Nanobody design against an Actinomycetes head-to-tail stopper

Target, the head-to-tail stopper (possibly a single domain of it): MTEPLPGWCTPHSVTVEMHEGAGAYGDTYSAPVALACWRKETRQLVRDKNGDEVVSEAQLRLRPDEEGRDVEALFVPDSRVTLDSGRITYVIGAGRRDGLGFWDHVEVTLQ

Starting binder, a nanobody (VHH): QVQLQESGGGLVQAGGSLRLSCAASGNIDDLFLMGWYRQAPGKEREFVAAINWGGRTAYADSVKGRFTISRDNAKNTVYLQMNSLKPEDTAVYYCASIFDGYWGQGTQVTVSS

Predicted complex (target, then binder):
């Protein structure tokens, strides 16, 4: 049985704008959503949506549900993320983690 | 890459005390949320206690008031002080790096009546 990640484990924040597609005027994004998270800024080698190895320079861990919404679904590849430092970056991938059987969360890899 | 090594398990009489240690090595960001889990024979592994880098703690209801988790960030070591031990506390105790899913190999605690 799992429980959501406690609030005292998410001392950071981000704003995500979900990637909706590319149109005649460039990429389109959803309205911004602010979320509490744990942010780790380390270099990791990860695979992107195409299976290519790329470097992720930051990773997030978030509660899987926030105000009834599926948090993982906001972090589709190429979604725009503004870190609490002001740095703008983009989602490489996201996945749900079952938290060692107790603290369920979403992990997001960012450029 | 986190490596976790537990110590301090053993045999103790009911009502006694035992202190477990978990020496951790690896990236400090991977040590943010550390915890203890336990598994008794024939049971699922269950949460015991957790501590974040800043010292905030959480406990399973079954151990509140008897167990204390602490950490020494200079030594990268997490401790579990277990007081007023009961036979139902008998289990293998595992240290964990919770966000990154690393486990130690476990240390046996046996509480005799």
């Amino acid at each position: 049985m799992t429980e959501p990640l406690p609030g005292w484990c998410t001392p950071h924040s981000v704003t995500v704008e979900m990637h909706e597609g590319a149109g005649a005027y460039g990429d389109t994004y959803s309205a911004p959503v602010a979320l509490a998270c744990w942010r780790k800024e380390t270099r990791q080698l990860v695979r992107d949506k195409n299976g290519d190895e790329v470097v992720s320079e930051a990773q997030l861990r978030l509660r899987p549900d926030e105000e009834g919404r599926d948090v993982e679904a906001l972090f589709v590849p190429d979604s725009r993320v503004t870190l609490d430092s002001g740095r703008i970056t983009y989602v490489i991938g996201a996945g749900r983690r079952d938290g060692l059987g107790f603290w369920d969360h979403v992990e997001v890899t960012l450029q | 890459q986190v490596q976790l090594q537990e110590s301090g398990g053993g045999l103790v009489q009911a009502g006694g005390s035992l202190r477990l240690s978990c020496a951790a090595s690896g990236n400090i960001d991977d040590l943010f949320l550390m915890g203890w889990y336990r598994q008794a024979p024939g049971k699922e592994r269950e949460f015991v206690a957790a501590i974040n880098w800043g010292g905030r703690t959480a406990y399973a209801d079954s151990v509140k008031g008897r167990f204390t988790i602490s950490r020494d960030n200079a030594k990268n070591t997490v401790y579990l002080q277990m007081n007023s031990l009961k036979p139902e506390d008998t289990a293998v105790y595992y240290c964990a790096s919770i966000f990154d899913g690393y486990w130690g190999q476990g240390t046996q605690v046996t509480v005799s009546s």

The site combined an aromatic patch, formed by target W8, W38, F102 and W103 alongside C9 and L100, with the positive charges of target K40 and R61. All three CDRs and part of the framework met this surface. Residues are numbered sequentially along each chain, not by an antibody scheme, and all mutations are in the binder. Every structure and effect here was predicted, and none was measured.

Step 1. Due to D30S+I98V+F99K, the predicted interaction was undermined, and the start remained the working design. D30 had formed a salt bridge with target K40, I98 had rested on target L100 and W103, and F99 on target L5, W38 and R61. The variant could not be placed reliably. Losing an acid, trimming a hydrophobic side chain and adding a positive charge near R61 could each have contributed.

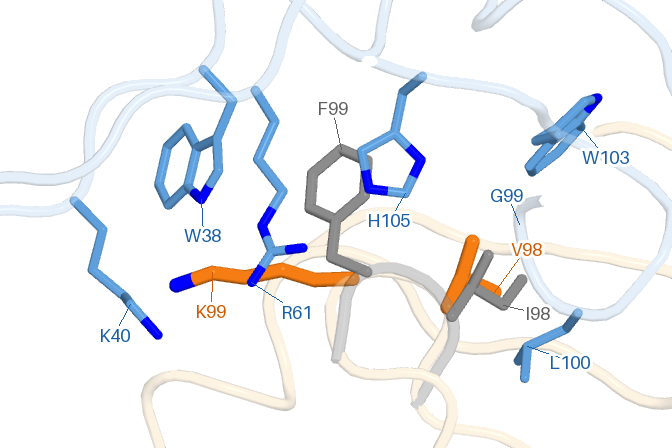
F99K and I98V laid onto the earlier pose near target W38, R61, L100 and W103, with old side chains gray, new ones orange and target residues blue. The close-ups each come from a single predicted structure, whose polar contacts are dashed; the text follows the consensus of the predictions, so the two can differ.

Step 2. The A58R variant was predicted to lose affinity and was dropped. A58, in CDR2, had lain against target W8 and W103. Arginine can stack on tryptophan, but in this background it gave no dependable pose, and the contacts did not show why.

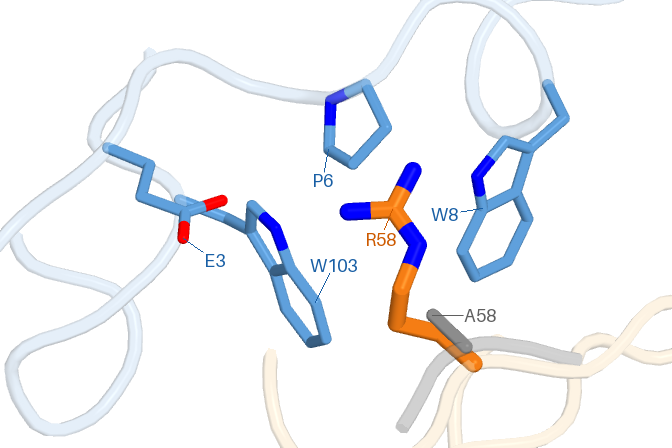
A58R with target E3, W8 and W103.

Step 3. Predicted binding strength for F99L seemed higher than for the start, so it became the working design. This CDR3 residue kept its packing on target W38 and its backbone hydrogen bond to target R61, while its packing on L5 and R61 fell away in this model. Leucine may have fitted beside W38 more easily than a rigid ring while still offering a hydrophobic surface.

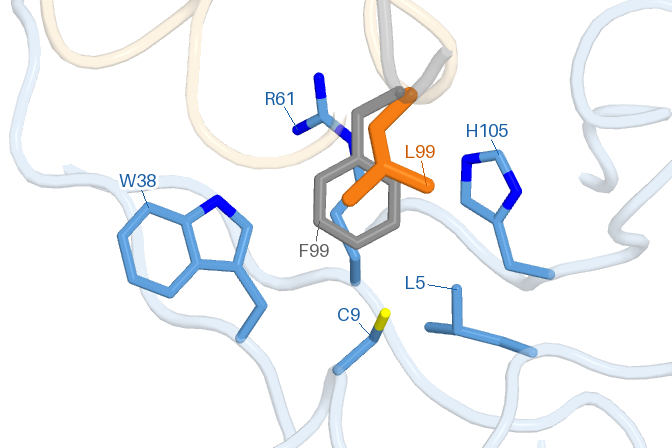
F99L with target L5, W38 and R61.

Step 4. Due to A58W, the modelled interaction was severely undermined, and the mutation was discarded. Alanine's contacts with target W8 and W103 gave way to an uncertain pose. A broad, rigid indole probably could not be accommodated against those two tryptophans.

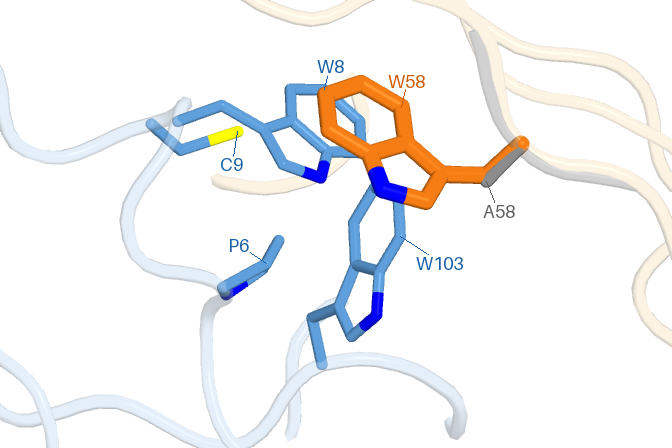
A58W laid onto the earlier pose, near target W8 and W103.

Step 5. The G54E variant was expected to keep about the affinity of the working design and was not adopted. Neither glycine nor glutamate at this CDR2 position made lasting contact with the target, so the charge had no partner. Elsewhere, binder Y37 lost its packing on target L100 without evident cost.

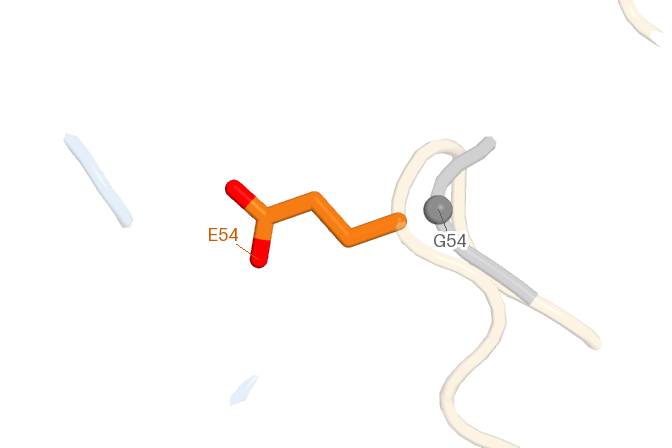
G54E, with no target residue close enough to be drawn.

Step 6. Computed binding strength for F32Y seemed level with the working design, which stayed unchanged. Both rings at this CDR1 position lay against target C9, P11 and W38, suggesting that the hydroxyl added little. The contact between binder Y37 and target L100 again disappeared.

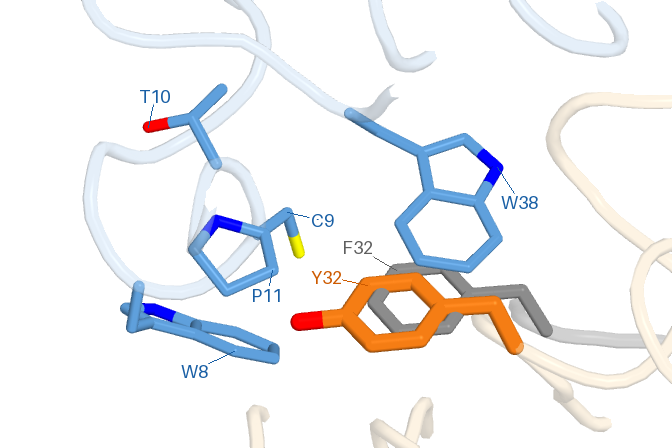
F32Y with target C9, P11 and W38.

Step 7. Due to L33W+G101Y+Y102M, the predicted interaction was badly weakened, and the set was rejected. L33 had nestled against target W8, C9 and W103, whereas G101 and Y102 in CDR3 had only grazed target L100. No reliable pose emerged. Crowding at 33 was a plausible cause, although replacing a glycine could also have reshaped CDR3.

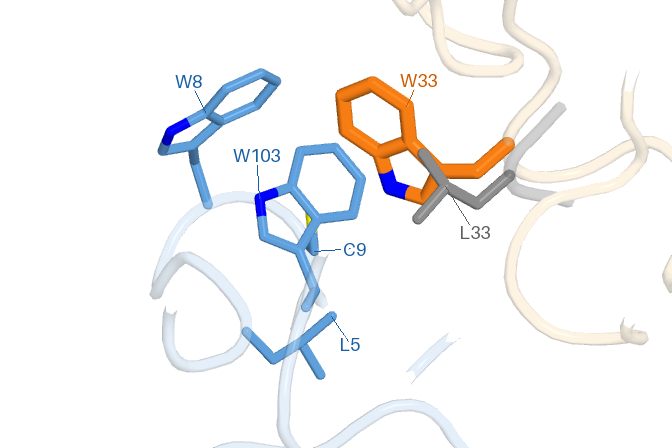
L33W with target W8, C9 and W103.

Step 8. The I28S+W53N+A58R variant was predicted to gain affinity and became the working design. R58 retained alanine's packing on target W8 and W103 and added a salt bridge with target E3, a good match for a flexible chain with a positive tip. Positions 28 and 53 turned from hydrophobic to polar, with no stable target contact before or after. Since A58R alone had fared worse in step 2, its fit apparently depended on these mutations, on F99L, or on both.

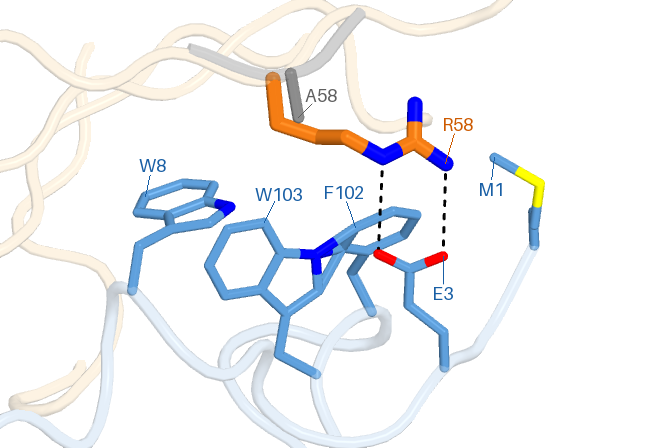
A58R with target E3, W8, F102 and W103.

Step 9. Predicted binding strength for A50Y+R56S+A96K seemed far lower than for the working design, and none was kept. A50 had brushed target W103, A96 had brushed target L100, and R56 had lain on target W8. The variant had no convincing pose. Large side chains replacing the alanines may have crowded the interface, while serine was probably too short to cover W8.

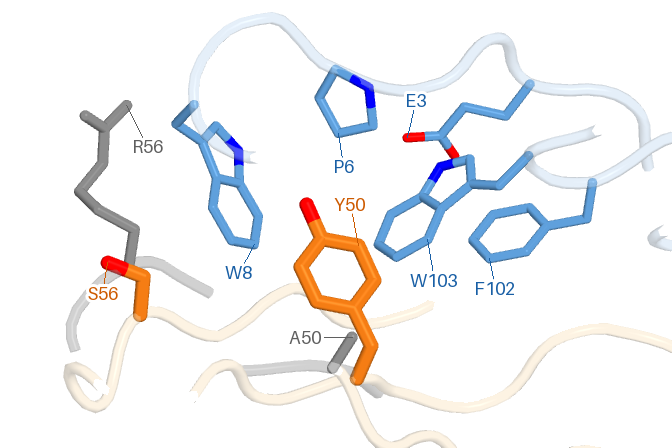
A50Y and R56S with target W8, F102 and W103.

Step 10. With D29E, the modelled interaction was essentially undisturbed, and the working design retained aspartate. D29, in CDR1, had packed on target K40 and hydrogen-bonded to the backbone of target E41. The longer glutamate stayed on K40 and traded that bond for packing on target T42, apparently an even exchange.

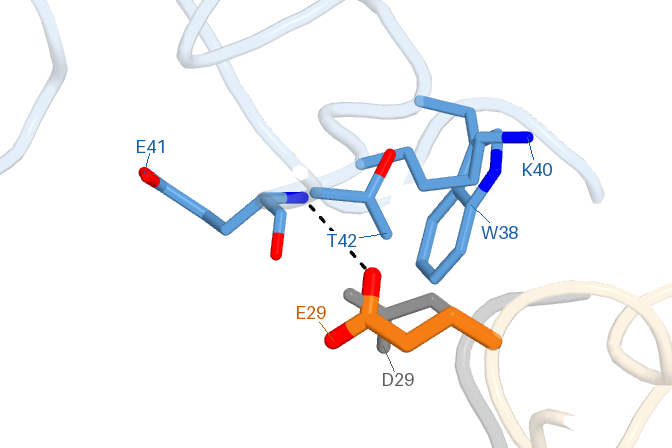
D29E with target K40, E41 and T42.

Step 11. The N27F+L33M+S97A variant was predicted to lose much affinity and was set aside. N27 and S97 had only skimmed target T42 and L100, respectively, while L33 had packed on target W8 and C9. The new complex was poorly defined. Methionine may have filled leucine's place less well, but the other mutations could equally have disturbed their loops.

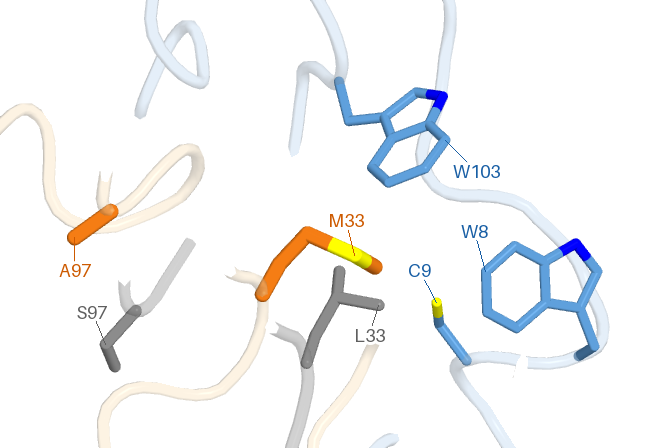
L33M and S97A with target W8, C9 and W103.

Step 12. Computed binding strength for L99V seemed far lower than for the working design, so leucine stayed. In that design L99 touched target L5, W38 and R61 and hydrogen-bonded through its backbone to R61. Valine yielded no trustworthy pose. Shorter than leucine or phenylalanine and branched close to the backbone, it may have fallen short of W38 or strained the loop.

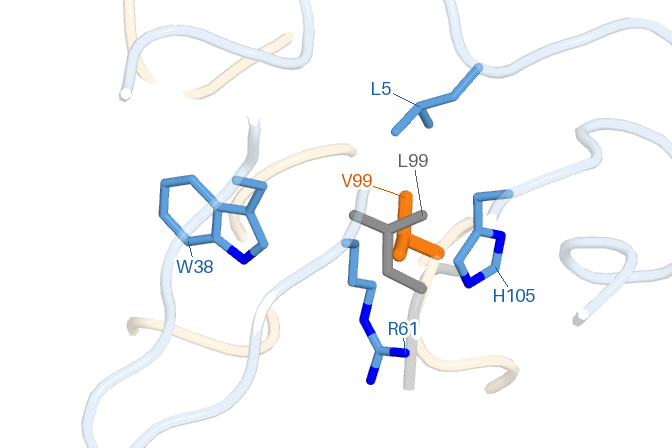
L99V with target L5, W38 and R61.

Step 13. Due to D100S, the predicted interaction was greatly reinforced, and the variant became the working design. Binder D100, in CDR3, had formed salt bridges with target K40 and R61, whereas serine hardly touched target W38 and K40. CDR1 rearranged its contacts: D29 left K40 and hydrogen-bonded to target H12 and, through its backbone, to W38, while F32 exchanged target W38 for P11. Binder I98 also lost contact with target G99. A small neutral residue may have let the loops settle better, outweighing the lost salt bridges.

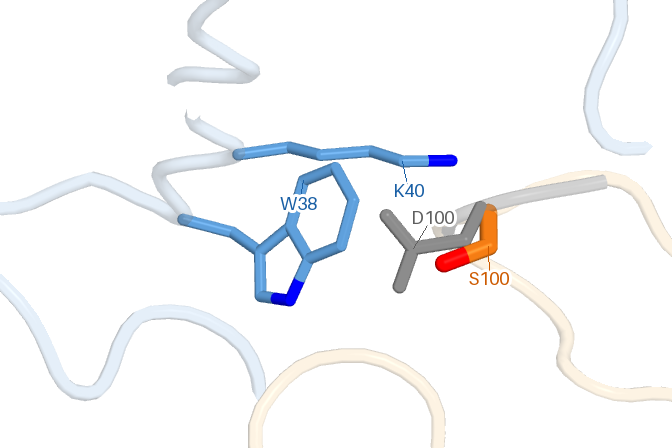
D100S with target W38 and K40, the old binder laid onto the new pose.

Step 14. The D30Q+R56I+L99V variant was expected to lose much affinity and was not retained. It neutralized the acid paired with target K40, replaced the arginine on target W8, and shortened the leucine on target W38 and R61. No clear pose resulted. L99V had been damaging alone in step 12, so the cost of the other mutations remained unknown.

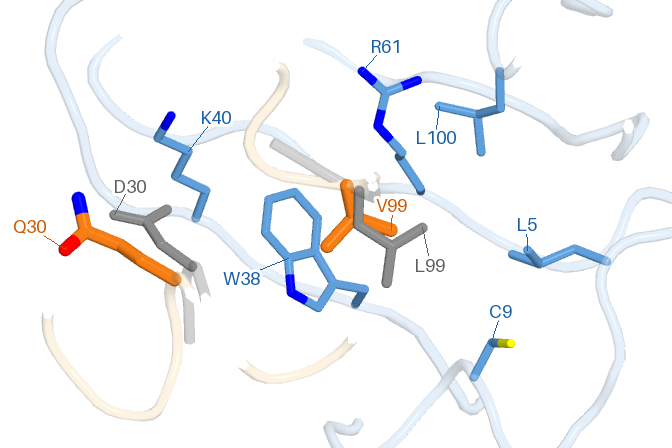
L99V and D30Q laid onto the earlier pose, near target W38, K40 and R61.

Step 15. Modelled binding strength for F32I+R56Y+Y102Q seemed far lower than for the working design, which was kept. F32 had covered target C9 and P11, R56 had rested on target W8, and Y102 had only grazed target K40. The variant could not be positioned with confidence. Losing the flat ring at 32 or the flexible cation on W8 might explain this, but neither was tested alone.

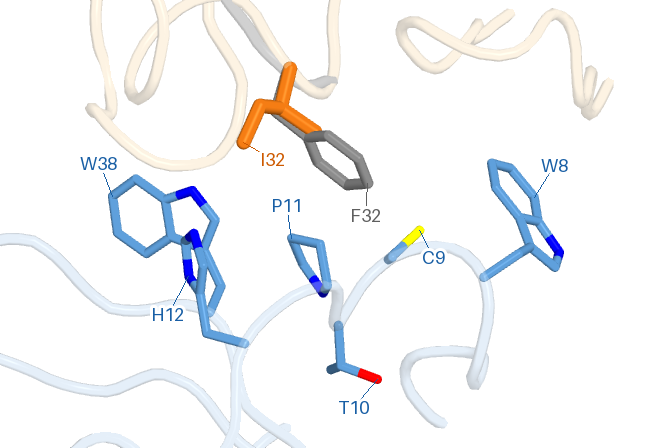
F32I laid onto the earlier pose, near target C9, P11 and W38.

Step 16. Due to D29H+S100F+Y102E, the predicted interaction was sharply weakened, and the set was dropped. D29 had hydrogen-bonded to target H12 and W38, while S100 had skimmed target W38 and K40, and Y102 just K40. No dependable pose was found. Histidine may have suited H12 less well than an acid, or phenylalanine may have crowded W38.

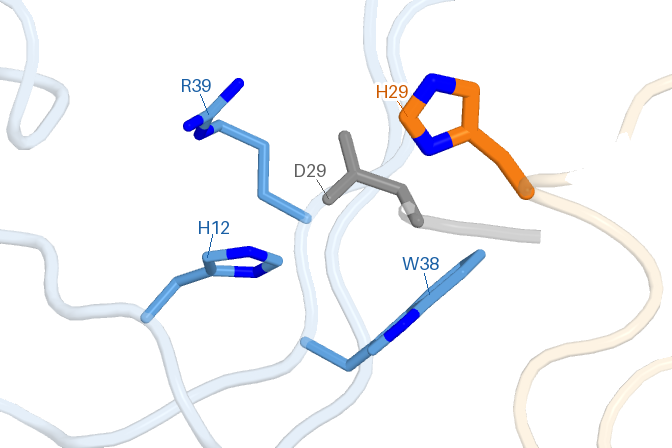
D29H with target H12, W38 and R39.

Step 17. The L99G variant was predicted to lose much affinity, and leucine was retained. Glycine removed the side chain lying on target W38 and R61, and the pose became uncertain. It could in principle still make the backbone hydrogen bond to R61, which suggested that this bond needed side-chain packing to support it.

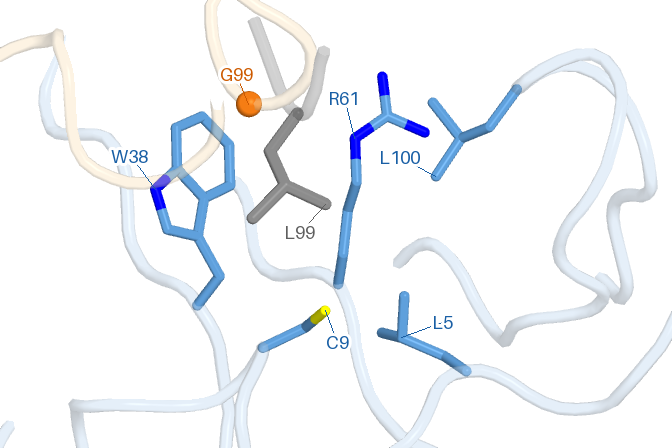
L99G laid onto the earlier pose, near target W38 and R61.

Step 18. Predicted binding strength for D29E+M34L+Y102E seemed higher than for the working design, and all were adopted. E29 kept the backbone hydrogen bond to target W38, gave up the bond to target H12, and packed on W38 and K40. Position 34 made no lasting target contact either way, and position 102 lost its faint contact with K40. Extra negative charge may have suited this basic edge, but D29E alone had made little difference in step 10, and no single mutation could be credited.

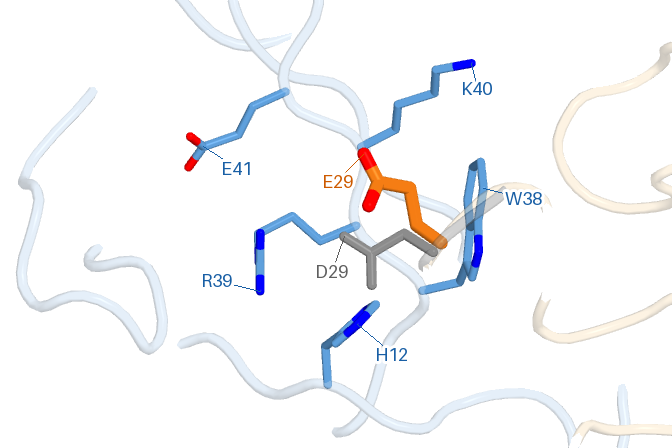
D29E with target H12, W38 and K40.

The best design overall came from step 18 and carried I28S+D29E+M34L+W53N+A58R+F99L+D100S+Y102E. It had a confidently modelled interface and was predicted to bind far better than the start.

Final binder: QVQLQESGGGLVQAGGSLRLSCAASGNSEDLFLLGWYRQAPGKEREFVAAINNGGRTRYADSVKGRFTISRDNAKNTVYLQMNSLKPEDTAVYYCASILSGEWGQGTQVTVSS

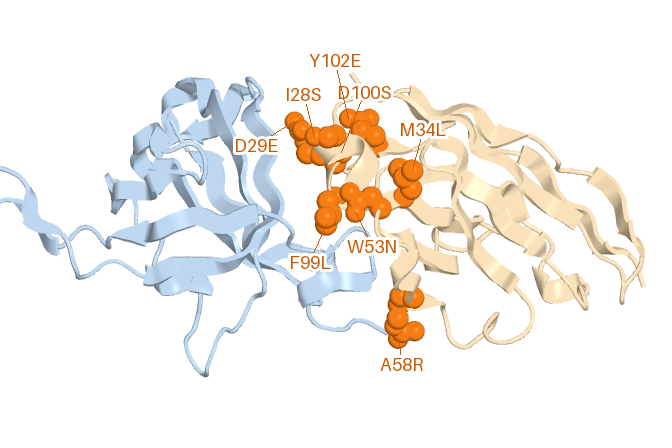
The final complex, with the target pale blue, the binder pale orange and side chains that differ from the start as orange spheres.

The predictions favored a binder that covered the target's aromatic patch closely. Binder L33, F47, A50 and I98 supplied hydrophobic packing around target W103, binder N52 and R56 met target W8, and binder Y37 held target L100. Arginine at binder 58 lay on the patch and reached target E3, though it was favored only alongside other mutations. Binder 32 accepted either phenylalanine or tyrosine against target C9 and P11.

Near target W38, K40 and R61, the predictions favored leucine at binder 99, small neutral serine at 100, and acids at 29 and 30, with D30 pairing with K40. The clearest things to avoid were valine or glycine at 99, tryptophan at 58, and aspartate at 100 despite its salt bridges. Replacing binder D30, L33 or R56, or enlarging A50, also looked risky, although that evidence came only from combined mutations.